# Side-chain changes in a minibinder against a Corynebacterium HEPN domain-containing protein

The target is the SAV-6107-like HEPN domain-containing protein from Corynebacterium.

Target sequence: MSVAPFTQPRKGAEFLHKAHQLLATAITYRNQQRHDLALEYAYQAGLRTAAARIAASPVAHRVRKPTSAWAQLRLVGADAAGWADALEQYSRLRSRVGSGIEATVSVETVDTMVDLVSKFLNSVEFDNDDTPAAA

Starting binder sequence: MSKKLTEEQREIVLKYLKDRYDQYEALGGNPVEDSELIDEEVYEEILNGPFKNLSPEQQEEIKEIMREYREKYRQ

In silico complex, binder last:
Amino acid sequence: MSVAPFTQPRKGAEFLHKAHQLLATAITYRNQQRHDLALEYAYQAGLRTAAARIAASPVAHRVRKPTSAWAQLRLVGADAAGWADALEQYSRLRSRVGSGIEATVSVETVDTMVDLVSKFLNSVEFDNDDTPAAA
Amino acid sequence: MSKKLTEEQREIVLKYLKDRYDQYEALGGNPVEDSELIDEEVYEEILNGPFKNLSPEQQEEIKEIMREYREKYRQ
């Protein structure tokens, strides 16, 4: 589908740029021991990464689609669904921390999430440059 | 047989709303314009998920929380 990626190159690039900024902010907060903020910004970076992946796919042009980024990402394909499953579990943790149900976030949890989002971001940039995702 | 949501349940509803609004905005959507669509999807998710056997009063309280959230979001 050579035409679809070039029809929306600016949206995908803007999402990736924002994702990089948010991930850098998450790392800054992690280094300041602000683990709740680090988790929040890493999650927001993951959302922008998902938006970039969706923007490069036919899903971006569907008239009817769910409002959930993770649901849309799953429509892209099996590989994208794997990323959605991994990252959506951190949505539940983020919600518990923000609601006061979970008092603190360990540095290990933050580092795992930052690493996961970093890998996801790299996969989206690599897939856009070389070949479509495997699944 | 509680007639009201607990404070924990209310916070969970607010976090489901915040998360879905964040997701929609991250996709480049306009949550202000599309808030009713978002709210409908979140409402169904809540009824089918974390809270079982909600009373009609609790269901109405969820709708009120959504209405209040939508109003604050627009400001």
């Amino acid at each position: 589908m050579s035409v679809a990626p070039f029809t929306q190159p600016r949206k995908g690039a803007e999402f990736l740029h924002k994702a990089h900024q948010l991930l850098a902010t998450a790392i800054t907060y992690r280094n300041q021991q602000r683990h709740d903020l680090a988790l929040e910004y890493a999650y927001q970076a993951g959302l922008r990464t998902a938006a970039a992946r969706i923007a490069a796919s036919p899903v971006a042009h569907r008239v009817r689609k769910p409002t959930s980024a993770w649901a849309q990402l799953r429509l892209v394909g099996a590989d994208a669904a794997g990323w959605a499953d991994a990252l959506e579990q951190y949505s539940r943790l983020r919600s518990r921390v923000g609601s006061g149900i979970e008092a603190t976030v360990s540095v290990e949890t933050v580092d795992t999430m930052v690493d996961l989002v970093s890998k996801f971001l790299n996969s989206v940039e690599f897939d856009n440059d070389d070949t479509p995702a495997a699944a | 047989m509680s007639k009201k949501l607990t404070e924990e349940q209310r916070e969970i509803v607010l976090k489901y709303l915040k998360d879905r609004y964040d997701q929609y905005e991250a996709l480049g959507g306009n949550p202000v314009e599309d808030s009713e669509l978002i709210d409908e999807e979140v409402y169904e998710e809540i009824l089918n998920g974390p809270f079982k056997n909600l009373s009609p009063e609790q269901q109405e309280e969820i709708k009120e929380i959504m209405r209040e959230y939508r109003e604050k979001y627009r400001q």

All structures and binding outcomes here are computed predictions, unconfirmed by experiment.

## Trial 1. Leu37→Tyr

Leu37, on the binder's second helix, rests against Thr67 in a target loop. Replacing it with tyrosine is predicted to leave the stability of the complex essentially unchanged, so the starting design remains the parent. Tyr37 keeps the Thr67 contact and adds a hydrogen bond to the backbone of target Lys65, without evident benefit.

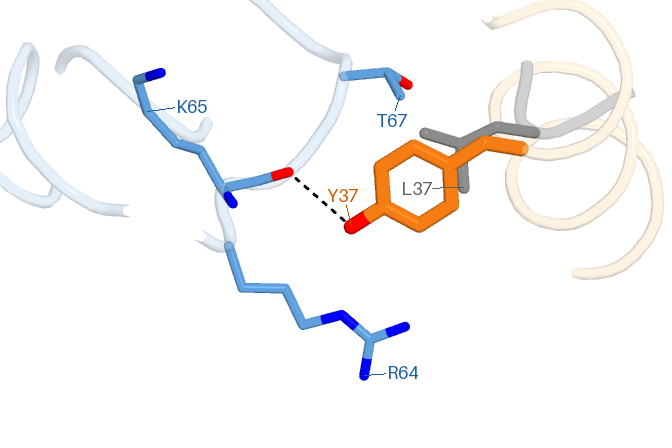
Leu37→Tyr beside target Arg64, Lys65 and Thr67, with the old side chain in gray, the new one in orange and target residues in blue. The close-ups each come from a single predicted structure, whose polar contacts are dashed; only those that persist from model to model count as bonds in the text.

## Trial 2. Arg20→Thr

Arg20, on the binder's first helix, hydrogen-bonds to target Thr67 and lies against Thr67 and Ser68. Threonine here is predicted to destabilize the complex greatly and is discarded. Thr20 makes no lasting target contact, probably because it is too short. Binder Lys15, Asp19 and Ile38 also lose their packing against target Gly98, Tyr43 and Thr67, respectively.

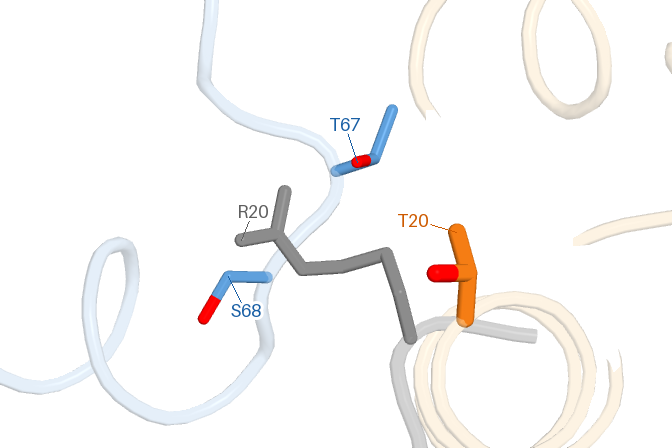
Arg20→Thr with target Thr67 and Ser68.

## Trial 3. Arg20→Lys

This change keeps the positive charge of binder Arg20 but removes its guanidinium group, altering the side chain that meets target Thr67 and Ser68. A large destabilization is predicted, and the parent stands. Lys20 only grazes Ser68, and binder Ile38 leaves Thr67. Charge alone seems insufficient: arginine's reach and flat, hydrogen-bonding tip probably matter.

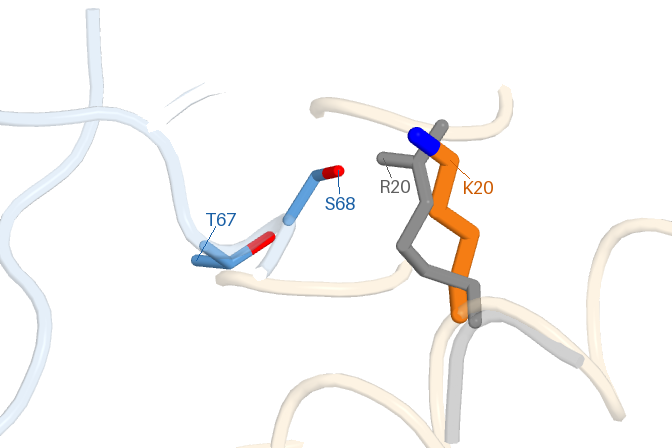
Arg20→Lys with target Thr67 and Ser68.

## Trial 4. Leu37→Gln

Binder Leu37, which touches target Thr67, becomes glutamine. The change is predicted to stabilize the complex, and this variant becomes the parent. Gln37 retains the Thr67 contact and hydrogen-bonds to the target's Lys65 backbone. A flexible amide may suit this loop, although tyrosine made the same contacts without a gain, so the hydrogen bond cannot be the whole explanation.

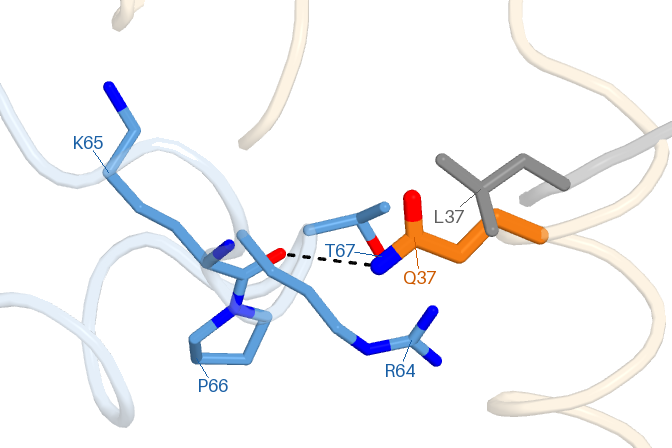
Leu37→Gln with target Arg64, Lys65, Pro66 and Thr67.

## Trial 5. Asp19→Ala

Asp19, on the binder's first helix, hydrogen-bonds to target Tyr43 and Ser91, sits against Tyr43 and forms a salt bridge with Arg94. Alanine is predicted to destabilize the complex severely and is not kept. Ala19 merely brushes Arg94, and binder Lys15 loses contact with target Ser95. The carboxylate probably anchors this region by accepting hydrogen bonds while countering the arginine's charge, which a methyl group cannot do.

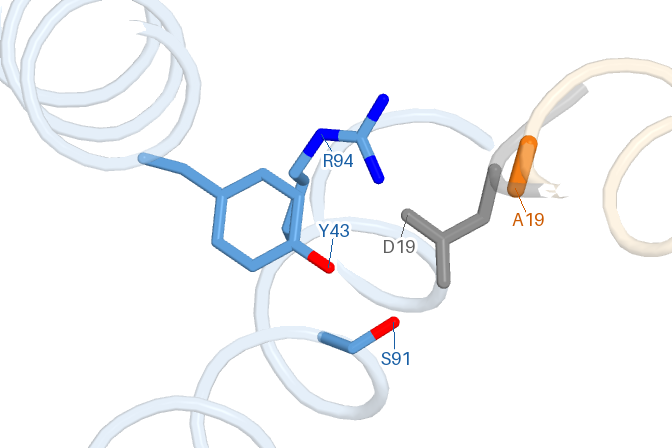
Asp19→Ala with target Tyr43, Ser91 and Arg94.

## Trial 6. Asp22→Pro, Gln23→Glu and Glu41→Thr

Binder Asp22, on the first helix, hydrogen-bonds to target Gln44 and pairs with Arg94, close to the like-charged Glu40. Its neighbor Gln23 contacts target Leu47, Ser68 and Ala69, hydrogen-bonding to Ser68 and the Ala69 backbone. Glu41, on the second helix, lies against target Pro66 and Thr67 and hydrogen-bonds to Thr67's side chain and backbone.

Together, the changes are predicted to destabilize the complex greatly, and all are dropped. No reliable binding arrangement emerges, so new contacts cannot be assigned. Proline may distort the helix, glutamate lacks glutamine's hydrogen-bond donor, and threonine shortens the reach toward the loop, but their effects cannot be separated.

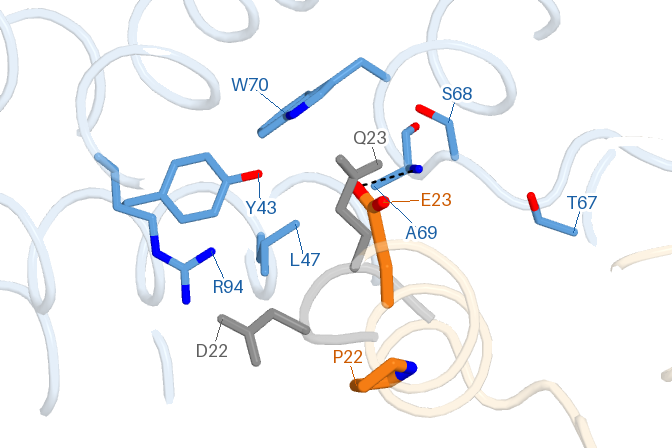
Gln23→Glu and Asp22→Pro with target Tyr43, Leu47, Thr67, Ser68, Ala69, Trp70 and Arg94.

## Trial 7. Glu11→Lys

Glu11, on the binder's first helix, has no persistent contact with the target. Reversing its charge is predicted to have little effect on the complex, and the parent is retained. Lys11 just skims target Ser99, consistent with a peripheral position that tolerates either charge.

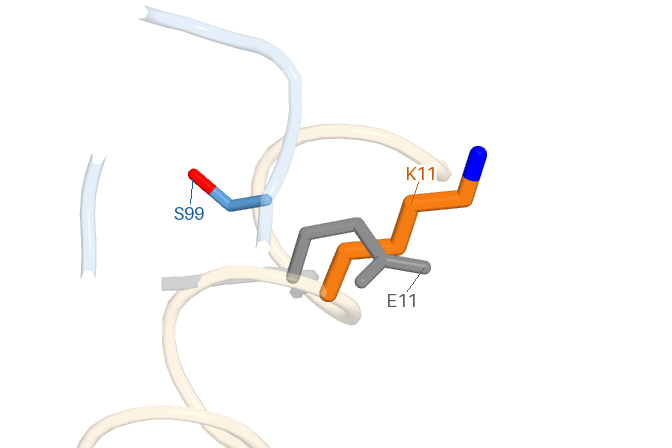
Glu11→Lys with target Ser99.

## Trial 8. Gln37→Ser

Serine replaces binder Gln37, which touches target Thr67 and hydrogen-bonds to the Lys65 backbone. The change is predicted to destabilize the complex, so glutamine stays. Ser37 loses the hydrogen bond and scarcely reaches Thr67. Since leucine, tyrosine and glutamine all make that contact, serine is probably too short.

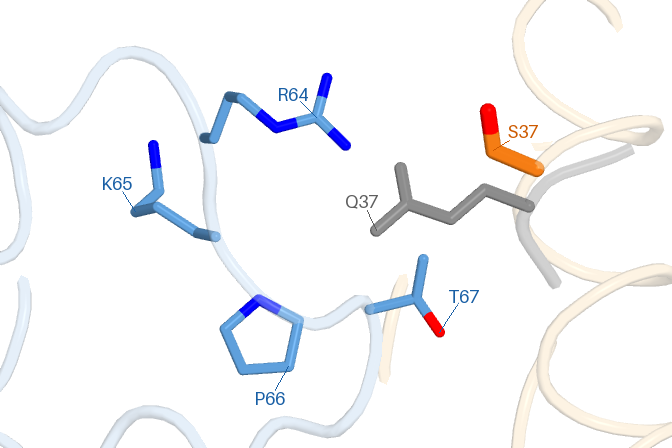
Gln37→Ser with target Arg64, Lys65, Pro66 and Thr67.

## Trial 9. Glu41→Trp

Binder Glu41, which contacts target Pro66 and hydrogen-bonds to Thr67, becomes tryptophan. The complex is predicted to be strongly destabilized, and the change is set aside. Trp41 still lies against Thr67 but makes no hydrogen bond to it. Binder Arg20 also loses Thr67, and Gln23 no longer packs against target Ser68. Bulk apparently cannot replace the carboxylate, which may help organize the neighboring contacts.

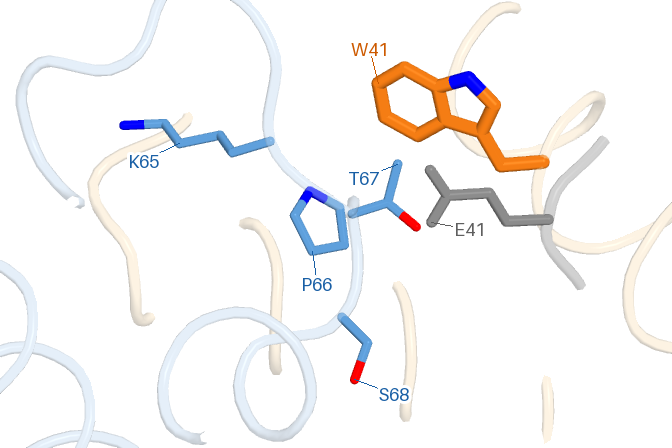
Glu41→Trp with target Lys65, Pro66, Thr67 and Ser68.

## Trial 10. Arg20→Thr

Threonine again replaces binder Arg20, the partner of target Thr67 and Ser68, now in the parent carrying Gln37. The prediction is a large destabilization, and arginine is kept. Thr20 has only marginal contact with Thr67, and binder Asp19 loses its hydrogen bond to target Tyr43. Gln37 does not appear to compensate for the missing arginine.

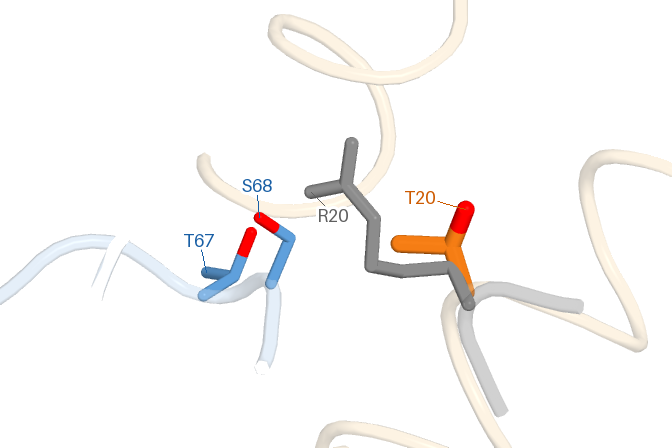
Arg20→Thr with target Thr67 and Ser68.

## Trial 11. Gln23→Pro, Ile38→Met and Glu41→Arg

Binder Gln23 spans target Leu47, Ser68 and Ala69, while Ile38 and Glu41, both on the second helix, meet target Thr67. The combination is predicted to destabilize the complex severely and is not carried forward. The binder's placement is too uncertain to define contacts. A proline within the helix and a reversed charge at position 41 are plausible causes, but this trial isolates no single change.

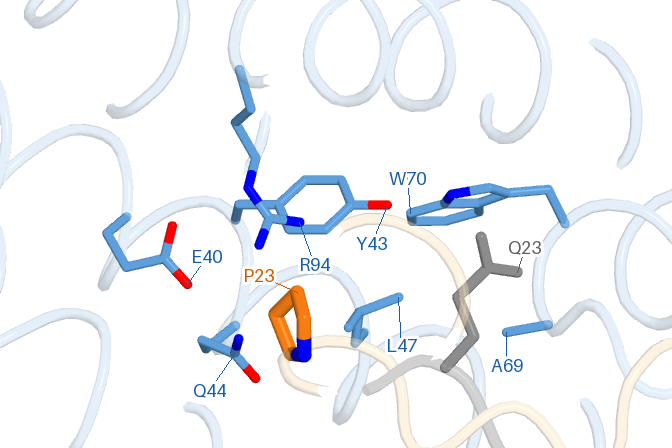
Gln23→Pro, with the variant superimposed on the parent's pose, near target Glu40, Tyr43, Gln44, Leu47, Ala69, Trp70 and Arg94.

## Trial 12. Glu41→Lys

Lysine replaces binder Glu41, which hydrogen-bonds to the side chain and backbone of target Thr67. This is predicted to destabilize the complex greatly, leaving the parent in place. Lys41 hardly touches Thr67, binder Arg20 loses that residue, and Gln37 loses its bond to the target's Lys65 backbone. Lysine's charged amine cannot accept hydrogen bonds and may also repel binder Arg20.

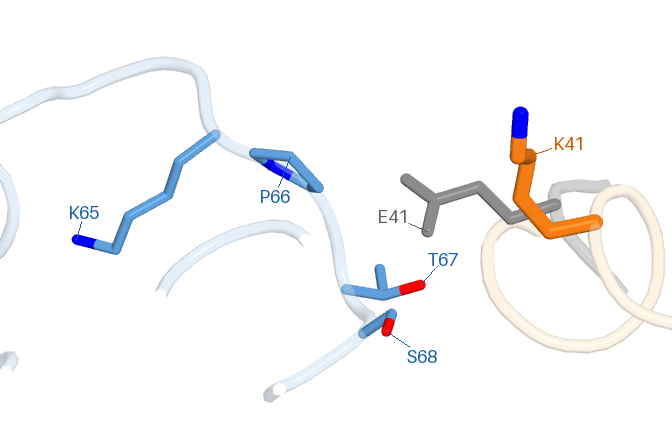
Glu41→Lys with target Lys65, Pro66, Thr67 and Ser68.

## Trial 13. Glu11→Lys, Lys15→Ala and Ile38→Val

On the binder's first helix, Glu11 has no lasting target contact and Lys15 lies against target Ser95 and Gly98. On the second, Ile38 touches target Thr67. These changes together are predicted to stabilize the complex, and all pass into the new parent.

Lys11 now rests on target Ser99, Ala15 keeps Ser95 but not Gly98, and Val38 keeps Thr67. Smaller side chains may fit more easily, or removing Lys15 may ease repulsion near target Arg94. Glu11→Lys was neutral alone, and the gain cannot be assigned to any one change.

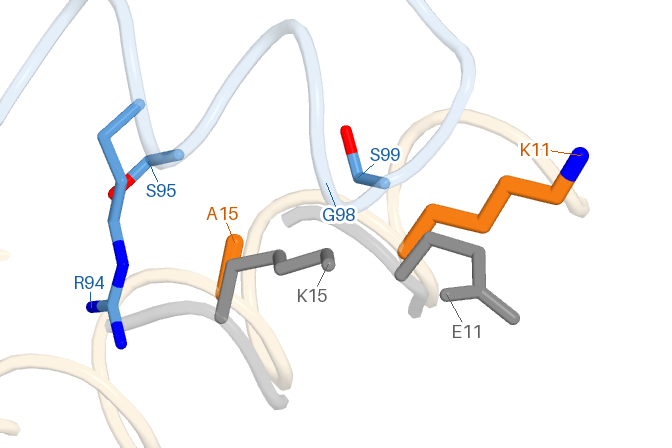
Lys15→Ala and Glu11→Lys with target Arg94, Ser95, Gly98 and Ser99.

## Trial 14. Glu41→Arg

Binder Glu41, still against target Pro66 and hydrogen-bonded to Thr67, becomes arginine. A strong destabilization is predicted, and glutamate stays. Arg41 only grazes Thr67, binder Arg20 no longer packs against it, and Gln37 loses both Thr67 and the target's Lys65 backbone. Like tryptophan and lysine, arginine lacks a good hydrogen-bond acceptor, the likely requirement here.

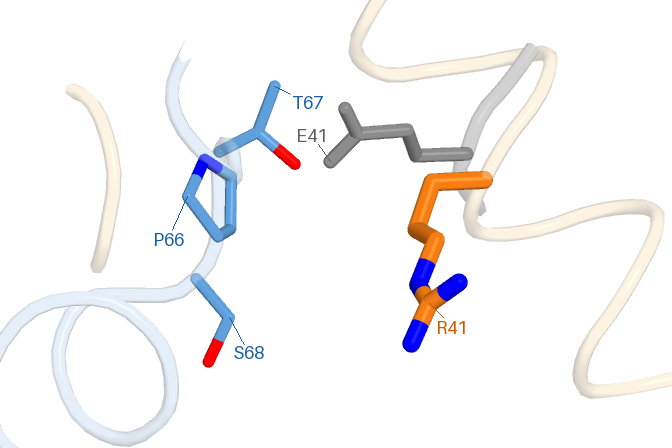
Glu41→Arg with target Pro66, Thr67 and Ser68.

## Trial 15. Lys18→Asn, Tyr24→Asn and Leu27→Met

Along the binder's first helix, Lys18 sits near the like-charged target Arg94, Tyr24 lies against target Thr67, and Leu27 contacts target Ala51 and Ala69. The set is predicted to destabilize the complex greatly and is discarded. Asn18 and Asn24 make only glancing contact with Arg94 and Thr67, respectively, while Met27 keeps leucine's partners and adds target Ile54 and Gln72. Losing the aromatic ring beside Thr67 may outweigh those additions, although no change was tested alone.

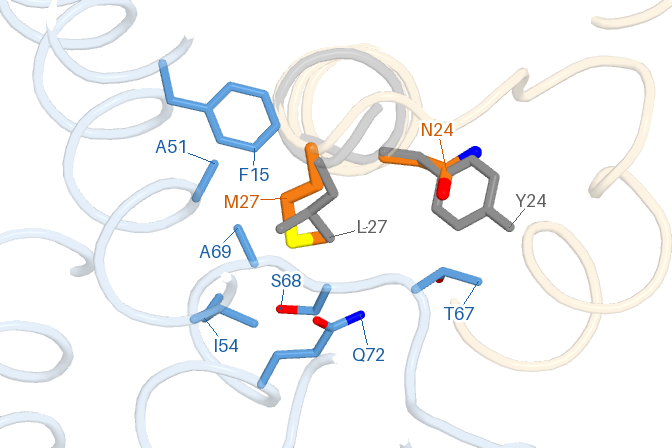
Leu27→Met and Tyr24→Asn with target Phe15, Ala51, Ile54, Thr67, Ser68, Ala69 and Gln72.

## Trial 16. Val38→Thr

Binder Val38 touches target Thr67, and threonine swaps one of its methyl groups for a hydroxyl. This is predicted to destabilize the complex severely, so the parent is retained. Thr38 makes no sustained target contact. Binder Arg20 loses its packing against Thr67, while Asp22 and Gln37 lose hydrogen bonds to target Gln44 and Lys65, respectively. Because isoleucine and valine both serve here, the position probably needs a nonpolar surface.

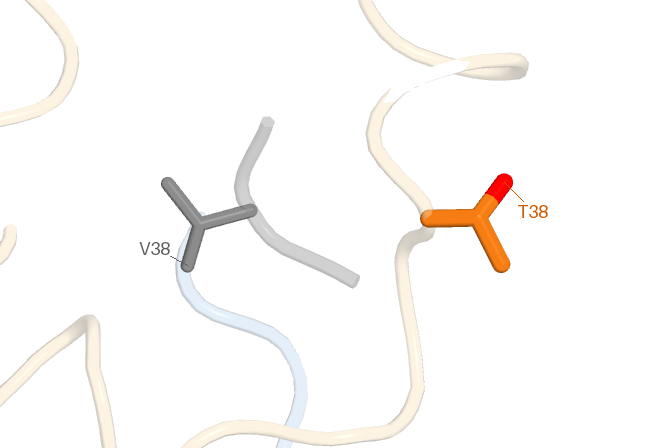
Val38→Thr, with the parent binder superimposed on the new pose and no target residue near enough to draw.

## The best design

The best design comes from trial 13 and carries Glu11→Lys, Lys15→Ala, Leu37→Gln and Ile38→Val. Its interface is modelled with confidence, and it is predicted to form a more stable complex than the starting design.

Final binder sequence: MSKKLTEEQRKIVLAYLKDRYDQYEALGGNPVEDSEQVDEEVYEEILNGPFKNLSPEQQEEIKEIMREYREKYRQ

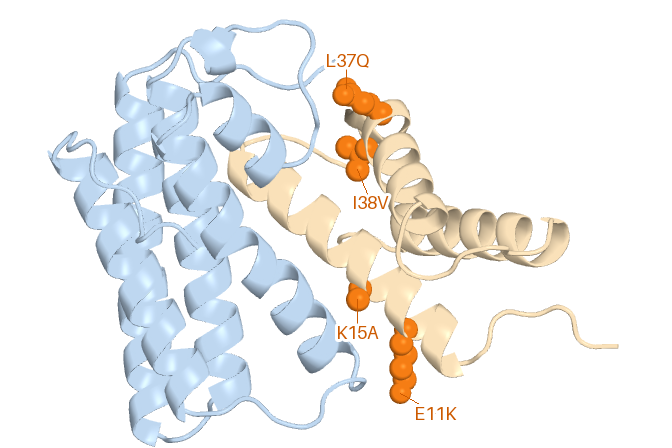
The final complex, with the target in pale blue, the binder in pale orange and side chains that differ from the start as orange spheres.

## What the predictions favor

The predictions favor a binder that surrounds the target's Thr67 loop. This calls for arginine at binder position 20, a hydrogen-bond-accepting glutamate at 41 and a nonpolar valine or isoleucine at 38. At position 37, glutamine is favored over leucine, tyrosine and serine. A second anchor is the carboxylate of binder Asp19, which engages target Tyr43, Ser91 and Arg94.

Binder Asp22, Gln23, Tyr24 and Leu27 also line the interface, but they changed only in combinations, so their individual requirements remain uncertain. Position 11 tolerates either charge, and position 15 accommodates alanine.

The predictions disfavor shortening positions 19 and 20, substituting lysine for Arg20, placing serine at 37 or threonine at 38, and putting a positive or bulky aromatic side chain at 41. Proline in the first helix is also best avoided, though it was never tested alone.